# Mutating a nanobody against an MmcQ/YjbR family protein

The target is an MmcQ/YjbR family DNA-binding protein from Clostridia.

Target sequence: MNRQNVIEYIKGEFGVSEEHLWMSYPDYIVFRNGRNKKWFAVVMDVEKQKLGLNGTDRVDVINLKCDPMFIGSLRLNNGYLPAYHMSKDKWISVLLDGTVPENEIKDLIHFSYELIDKKR

Starting nanobody, numbered sequentially along the chain: QVQLVESGGGSVQAGGSLRLSCAASGVTDSIRFMGWFRQAPGKQREFVAAIFVSTGRTYYADSVKGRFTITRDNAKNTMYLQMDSLKPEDTAVYYCNAFAIIAPGYSQQYWGQGTQVTVSS

Folding the sequences together gives this model.
């Protein structure tokens, strides 16, 4: 699942629009829950070196909210990294380069959305 | 819409084995992943293992890796936790968890009541 696919999926699935909140990082995108305005997804283009990865090129990532204990287990696996630019105890970075199966990324996006949605 | 019932808990000596079961009923085709959490007296609940339904991929806490195995029988909508080489530190109430996507933009977690596992030296 790549950057464009994930953006289209989030917009269609949750009925939300991308927001650009940083003038210095015009490619950073935030998605919010429409009811409570809390962030559930942040899409970024990051230099591989800043993520501890090999190579000189950039890679797309999505930051998702996740259960803190589940984060610790996910980070032991390829395609899951400590959250870039956000709290590492509540967020995880997921590579959008095909390393993580598309259906897992979709499921984790829904999980992030549910965690920030306090409605019963 | 989804009910989870754990079974298979009990008492065992250190080095022994137990197999936990979690039977799901209701709208089970909406389940995306399932897992096990545990809570010892006086401690916070901790993640044990998870399995993604669509991929079959599994994830484990470091403390149980190599000793515990999570599996799922899709036909029976039942998840299992095989616990081998049990230690007194594994003593806890074990909770089954499932995450379901009900509709676009609407999802929910479900929890079982828990099953006690006691490991004596």
């Amino acid at each position: 699942m790549n950057r464009q696919n994930v953006i289209e999926y989030i917009k269609g699935e949750f009925g939300v629009s991308e927001e650009h909140l940083w003038m210095s990082y015009p490619d950073y995108i935030v998605f919010r829950n429409g009811r409570n305005k809390k962030w559930f997804a942040v899409v970024m283009d990051v230099e591989k070196q800043k993520l501890g990865l090999n190579g000189t090129d950039r890679v797309d990532v999505i930051n998702l909210k996740c259960d803190p204990m589940f984060i610790g287990s996910l980070r032991l696996n390829n395609g899951y990294l400590p959250a870039y630019h956000m709290s590492k105890d509540k967020w995880i970075s997921v590579l959008l380069d095909g390393t993580v199966p598309e259906n897992e990324i979709k499921d984790l996006i829904h999980f992030s959305y549910e965690l920030i949605d306090k409605k019963r | 819409q989804v009910q989870l019932v754990e079974s298979g808990g009990g008492s065992v000596q250190a080095g022994g084995s137990l197999r936990l079961s979690c039977a799901a009923s209701g709208v089970t085709d909406s389940i995306r992943f399932m897992g096990w959490f545990r809570q010892a007296p006086g401690k916070q609940r901790e993640f044990v293992a998870a399995i993604f339904v669509s991929t079959g991929r599994t994830y484990y806490a470091d403390s149980v890796k190599g000793r515990f195995t999570i599996t799922r029988d899709n036909a029976k909508n039942t998840m299992y936790l095989q616990m081998d080489s049990l230690k007194p530190e594994d003593t806890a109430v074990y909770y089954c968890n499932a995450f379901a996507i009900i509709a676009p933009g609407y999802s929910q977690q479900y929890w079982g009541q828990g099953t006690q596992v006691t490991v004596s030296s």

All structures and effects described here come from computation, not experiment.

## Round 1: Phe99Tyr/Ser107Trp

Of the two, the parent sequence and the Phe99Tyr/Ser107Trp variant, the parent is predicted to be by far the better binder. In the nanobody's CDR3, Phe99 rests against the target's helical His110, Phe111 and Glu114, while Ser107 grazes His110 and Glu114. The variant has no reliable docked structure, and either the added hydroxyl or the bulky indole could be responsible.

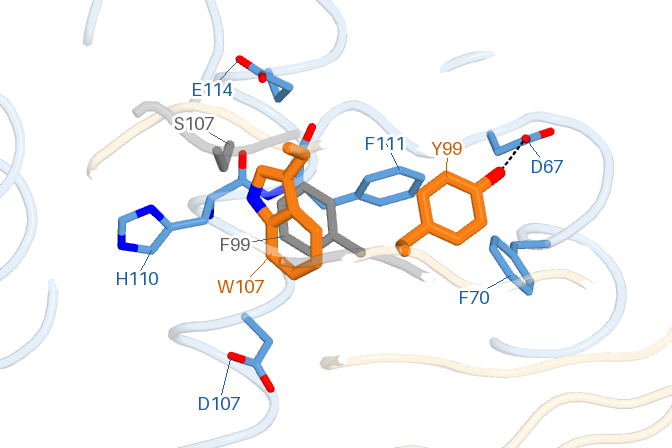
Phe99Tyr/Ser107Trp near target His110, Phe111 and Glu114, with old side chains in gray, new ones in orange and target residues in blue. Dashes in these pictures mark polar contacts in a single prediction; the text goes by what most predictions agree on, which may be fewer bonds.

## Round 2: Phe52Leu/Ser54Val

If Phe52Leu/Ser54Val goes ahead, the parent is expected to remain much the better binder. In CDR2, Phe52 lies among target Phe70, Glu104, Asp107 and Leu108, and Ser54 touches target Asn103. The variant cannot be placed with confidence. Leucine may fill the ring's space poorly, or valine may suit its polar neighbor less than serine does.

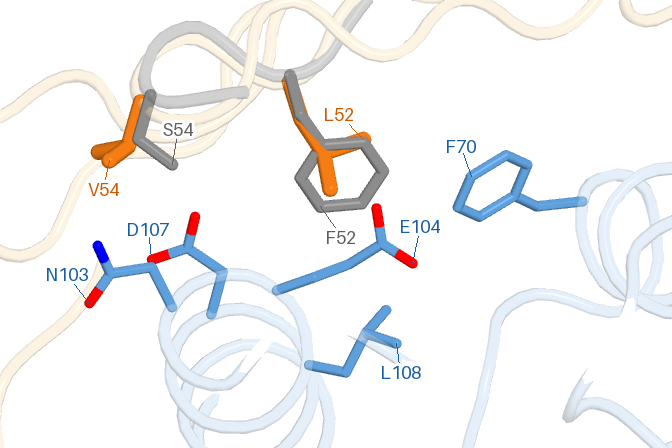
Phe52Leu/Ser54Val beside target Phe70, Asn103, Glu104, Asp107 and Leu108.

## Round 3: Phe33Tyr/Phe52Tyr/Phe99Tyr

For the Phe33Tyr/Phe52Tyr/Phe99Tyr variant, the modelled interface is far weaker. The parent's Phe33, in CDR1, meets target Phe70 and Phe111, so all three mutations add hydroxyls to rings that touch hydrophobic target residues. No dependable binding mode emerges, plausibly because burying a hydroxyl costs more than it returns.

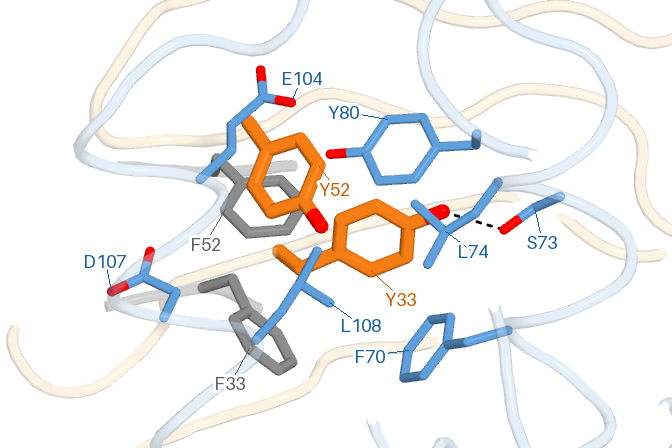
Phe52Tyr and Phe33Tyr with target residues including Phe70, Glu104, Asp107 and Leu108.

## Round 4: Phe33Met/Pro104Tyr/Ser107Asn

Phe33Met/Pro104Tyr/Ser107Asn is likely a large setback for predicted binding. Met33 keeps the contacts with target Phe70 and Phe111. In CDR3, Tyr104 trades a faint touch of target Glu13 for one of Arg120, and Asn107 finds no steady partner.

Nanobody Phe37 gains contact with target Met69, but nanobody Thr55 loses its hydrogen bond to target Glu104, and nanobody Gln109 leaves target Phe111. These losses may matter, though they cannot be traced to one mutation.

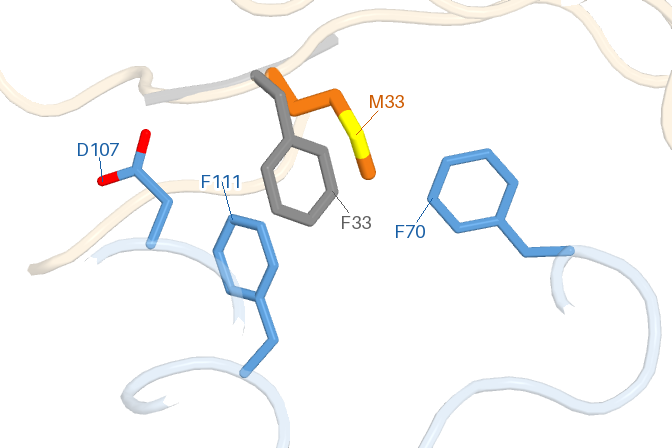
Phe33Met beside target Phe70, Asp107 and Phe111.

## Round 5: Arg32Gln/Arg57His/Ser107Lys

The model says Arg32Gln/Arg57His/Ser107Lys greatly weakens the interface. In the parent, Arg32 of CDR1 lies against target Asp107, while Arg57 of CDR2 touches target Pro101 and forms a salt bridge with Glu104. The variant's placement is uncertain. Removing positive charge beside these carboxylates is a plausible cause, for which a lysine in CDR3 apparently cannot compensate.

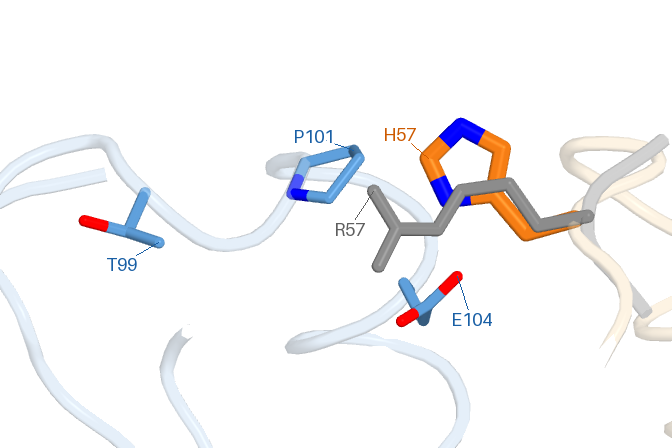
Arg57His beside target Thr99, Pro101 and Glu104.

## Round 6: Arg32Tyr

Next to the parent, the Arg32Tyr variant is predicted to bind far worse. This mutation alone leaves the nanobody without a trustworthy docked position. The result suggests that target Asp107 favors a flexible, positive neighbor over a rigid, neutral ring.

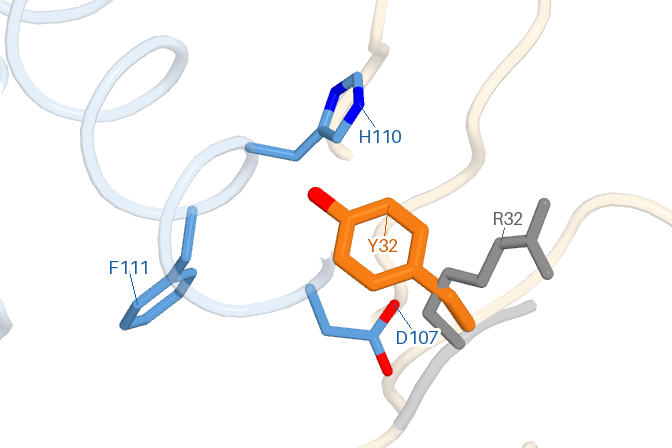
Arg32Tyr beside target Asp107, His110 and Phe111.

## Round 7: Phe33Tyr/Ile101Thr

Between the parent and the Phe33Tyr/Ile101Thr variant, the prediction strongly favors the parent. Nanobody Phe33 ordinarily meets target Phe70 and Phe111, and Ile101 of CDR3 leans on target His110. Both mutations make nonpolar contact residues more polar, which may be why no convincing complex is found.

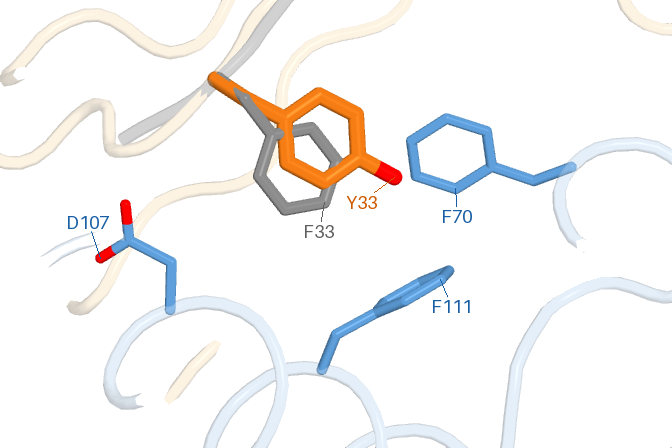
Phe33Tyr beside target Phe70, Asp107 and Phe111.

## Round 8: Phe52Trp/Tyr59Phe/Pro104Ile

With Phe52Trp/Tyr59Phe/Pro104Ile in place, the parent is expected to stay the better binder. Trp52 donates a hydrogen bond to target Glu104 but loses Phe70. In CDR2, Phe59 keeps target Leu74 and Asn77 but gives up Tyr80 and the tyrosine's hydrogen bond to Glu104. Nanobody Ile104 now reaches target Glu13 and Phe14.

The nanobody shifts as a whole. Its gains include a backbone hydrogen bond between its Ser107 and target Glu114, but its Phe47, Ala50 and Tyr60 lose contacts with target Met69, Phe70 and Ser73, respectively. The new contacts seem not to repay that displacement.

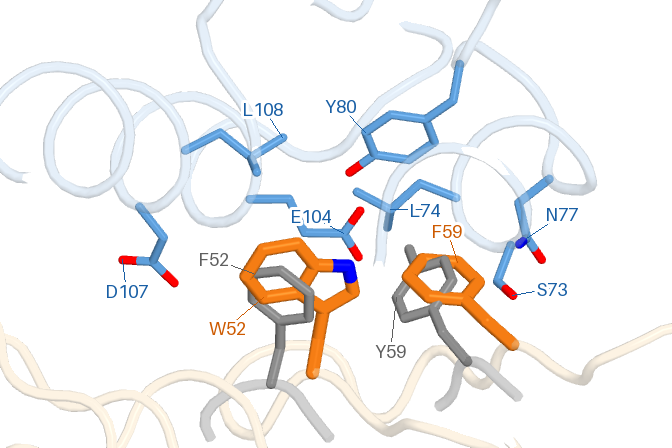
Phe52Trp and Tyr59Phe with target residues including Leu74, Asn77, Tyr80 and Glu104.

## Round 9: Phe99Tyr

For the Phe99Tyr variant, computed binding is far worse. Tyr99 retains target His110, Phe111 and Glu114, and adds hydrogen bonding to the backbone of His110 and Phe111. Nanobody Phe37 gains target Met69, while nanobody Gln109 loses Phe111.

Backbone groups in a helix are usually already paired, so the hydroxyl may earn little for the cost of its burial. This mutation could by itself account for rounds 1 and 3.

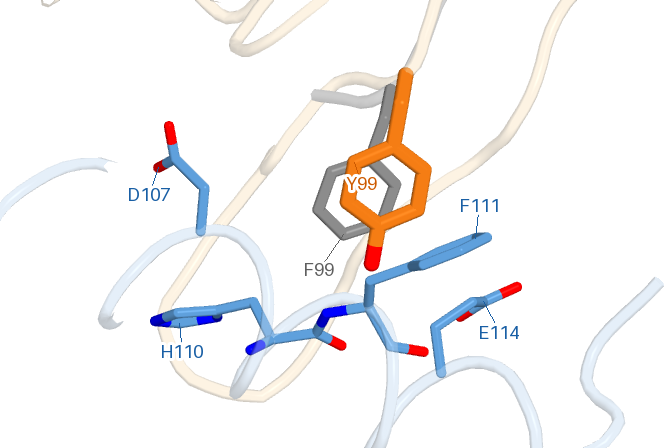
Phe99Tyr beside target Asp107, His110, Phe111 and Glu114.

## Round 10: Phe52Lys/Phe99Tyr

Phe52Lys/Phe99Tyr is likely a major setback, according to the prediction. No reliable complex is obtained. Lysine might pair with target Glu104 or Asp107, but it removes the ring that meets Phe70 and Leu108. Since Phe99Tyr is damaging alone, the lysine's own effect is unresolved.

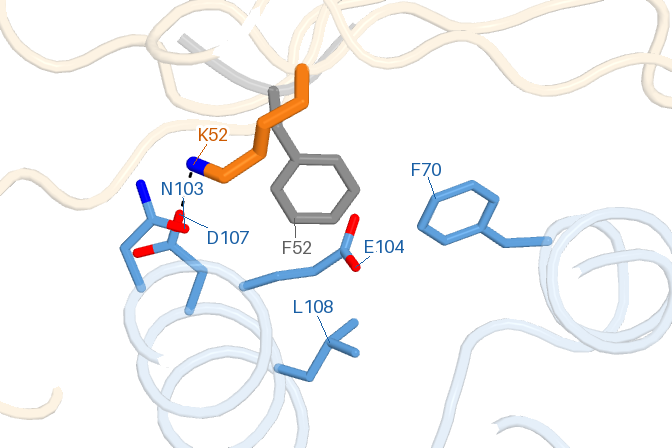
Phe52Lys among target Phe70, Asn103, Glu104, Asp107 and Leu108.

## Round 11: Phe52Tyr

The model says Phe52Tyr sharply weakens the interface. Tyr52 stays beside target Glu104 and Asp107 but loses the hydrophobic Phe70 and Leu108. Nearby, nanobody Ser54 leaves target Asn103, and Thr55 loses both target Pro101 and its hydrogen bond to Glu104. The hydroxyl appears to unseat the ring and take this part of CDR2 with it.

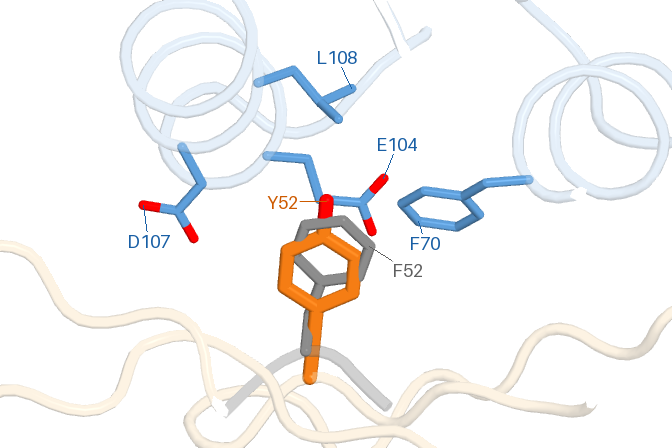
Phe52Tyr among target Phe70, Glu104, Asp107 and Leu108.

## Round 12: Gln109His

Next to the parent, the Gln109His variant is predicted to bind worse. This CDR3 position touches target Phe111 with either side chain, so the contacts do not explain the decline.

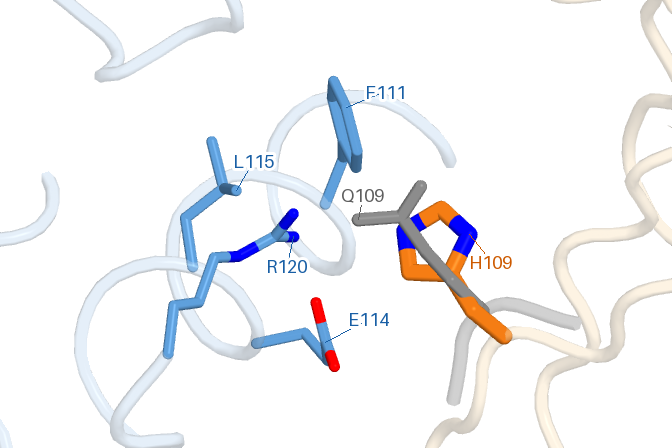
Gln109His near target Phe111, Glu114, Leu115 and Arg120.

## Round 13: Ala50Leu/Ile101Leu/Gln109Arg

Of the parent and the Ala50Leu/Ile101Leu/Gln109Arg variant, the better predicted binder is the variant. Leu50 in CDR2 presents a larger nonpolar surface to target Phe70, and Leu101 keeps the contact with target His110. Arg109 still touches target Phe111 and adds salt bridges to Asp67 and Glu114, despite the like charge of nearby Lys118.

Nanobody Phe37 gains target Met69, while Phe33 and Phe52 lose target Phe70, perhaps yielding it to Leu50. The salt bridges are an attractive explanation, but no mutation is tested alone. All three enter the parent sequence.

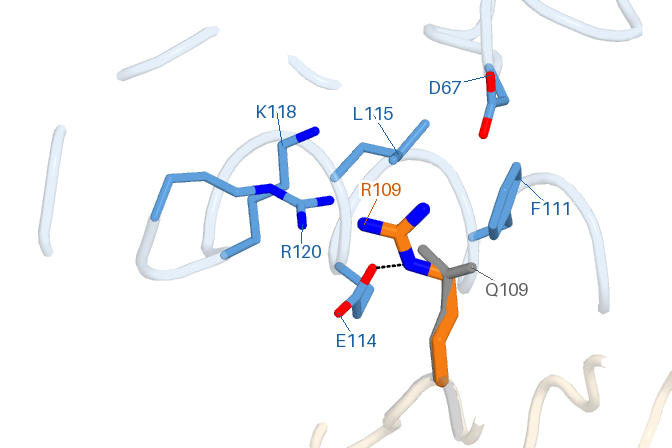
Gln109Arg with target residues including Asp67, Phe111, Glu114 and Lys118.

## Round 14: Ala103Arg

If Ala103Arg goes ahead, the new parent is expected to be outperformed. Neither alanine nor arginine at this CDR3 position holds a steady contact with the target, so direct contacts offer no explanation. An effect on loop shape or long-range electrostatics is conceivable. The mutation is carried forward.

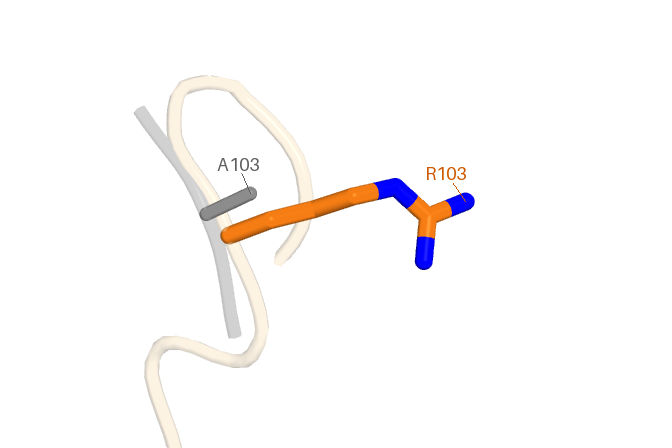
Ala103Arg, with no target residue close enough to be drawn.

## Round 15: Arg57Lys/Phe99Trp/Gly105Pro

For the Arg57Lys/Phe99Trp/Gly105Pro variant, the interface is predicted to bind far worse. Lys57 touches target Pro101 and Glu104, but the salt bridge is gone even though the charge remains. Trp99 keeps target His110 and Phe111 and exchanges Glu114 for Asp107. In CDR3, Pro105 replaces a faint touch of target Tyr113 with a Phe14 contact and a backbone hydrogen bond to His110.

Nanobody Arg109 also loses its bridge to target Glu114. The broken ion pairs may outweigh the gains, though the mutations cannot be judged separately.

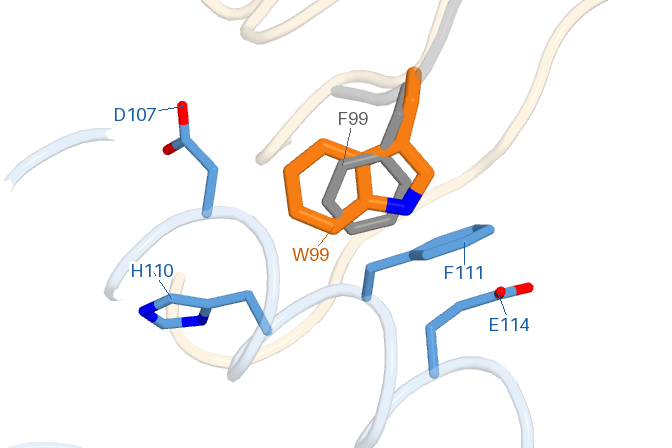
Phe99Trp beside target Asp107, His110, Phe111 and Glu114.

## Round 16: Tyr59Thr/Ser107Gly

Tyr59Thr/Ser107Gly is likely an improvement in predicted binding. Thr59 gives up target Tyr80 and the hydrogen bond to Glu104, but keeps Leu74, touches Ser73 and hydrogen bonds to Asn77. Nanobody Gly107 only brushes target Glu114, which the serine contacted more fully. Nanobody Thr55 settles against target Glu104, while Phe52 loses target Asp107.

A short polar side chain may fit the surface around target Asn77 better than a ring, although the glycine could also help by relaxing CDR3. Both mutations join the parent.

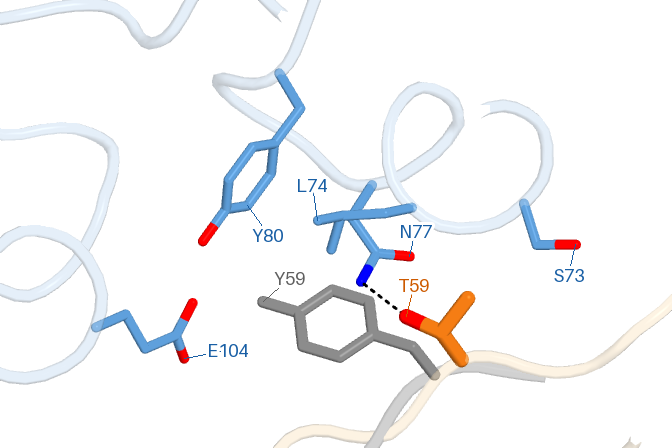
Tyr59Thr among target Ser73, Leu74, Asn77, Tyr80 and Glu104.

## Round 17: Phe33Ile

The model says Phe33Ile leaves the strength of the interface about the same. Nanobody Phe33 touches target Phe111, whereas Ile33 touches Asp107. An aromatic ring thus seems dispensable here, at least in this parent, which is retained.

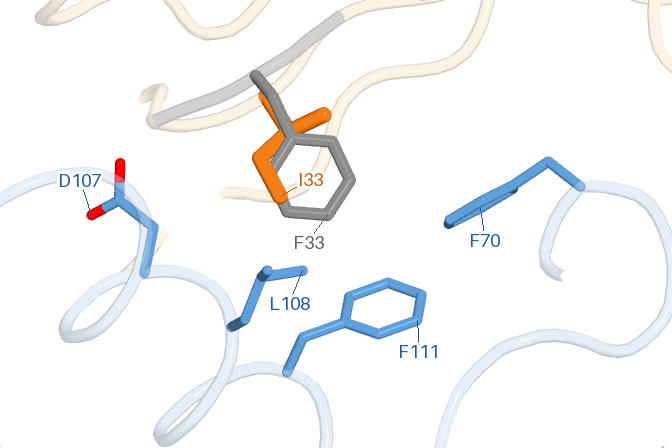
Phe33Ile near target Phe70, Asp107, Leu108 and Phe111.

## The resulting design

The best design carries Ala50Leu/Tyr59Thr/Ile101Leu/Ala103Arg/Ser107Gly/Gln109Arg. It is predicted to bind far better than the starting nanobody, with a confidently modelled interface.

Final sequence: QVQLVESGGGSVQAGGSLRLSCAASGVTDSIRFMGWFRQAPGKQREFVALIFVSTGRTTYADSVKGRFTITRDNAKNTMYLQMDSLKPEDTAVYYCNAFALIRPGYGQRYWGQGTQVTVSS

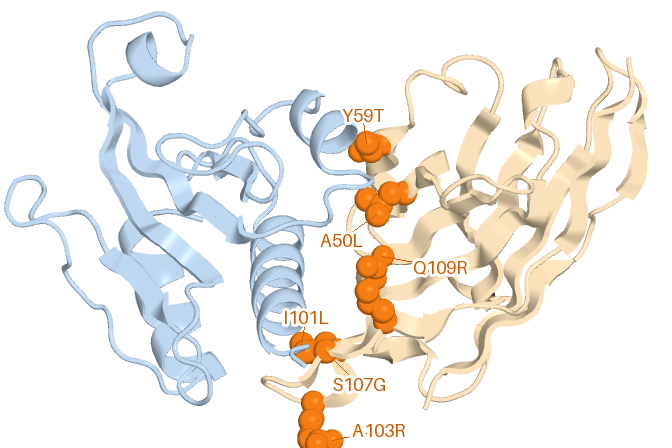
The final complex, with the target in pale blue, the nanobody in pale orange and side chains that differ from the start as orange spheres.

## What the target favors

The predictions favor nonpolar side chains over the target's hydrophobic patches. Nanobody Phe37, Phe47 and Leu50 cover target Met69 and Phe70. Nanobody Phe52 meets target Leu74 and Leu108, while Phe33, Phe99 and Leu101 cover target His110 and Phe111. Phenylalanine is the best-supported choice at positions 52 and 99, whereas position 33 also accepts isoleucine.

The target's acidic residues appear to favor arginine. In the final model, nanobody Arg32, Arg57 and Arg109 pair with target Asp107, Glu104 and Asp67, respectively. Small polar residues complete the interface, with nanobody Thr55 hydrogen bonding to target Glu104 and Thr59 to Asn77. Nanobody Arg103 is favored for reasons the contacts leave open, and the support for Leu50, Thr59, Leu101, Gly107 and Arg109 comes only from combined mutations.

The predictions argue against tyrosine at nanobody positions 32, 52 and 99, against histidine at 109 and, less directly, against replacing Arg57. They also caution that an added hydrogen bond need not help, particularly when it comes with the loss of existing hydrophobic contacts or salt bridges.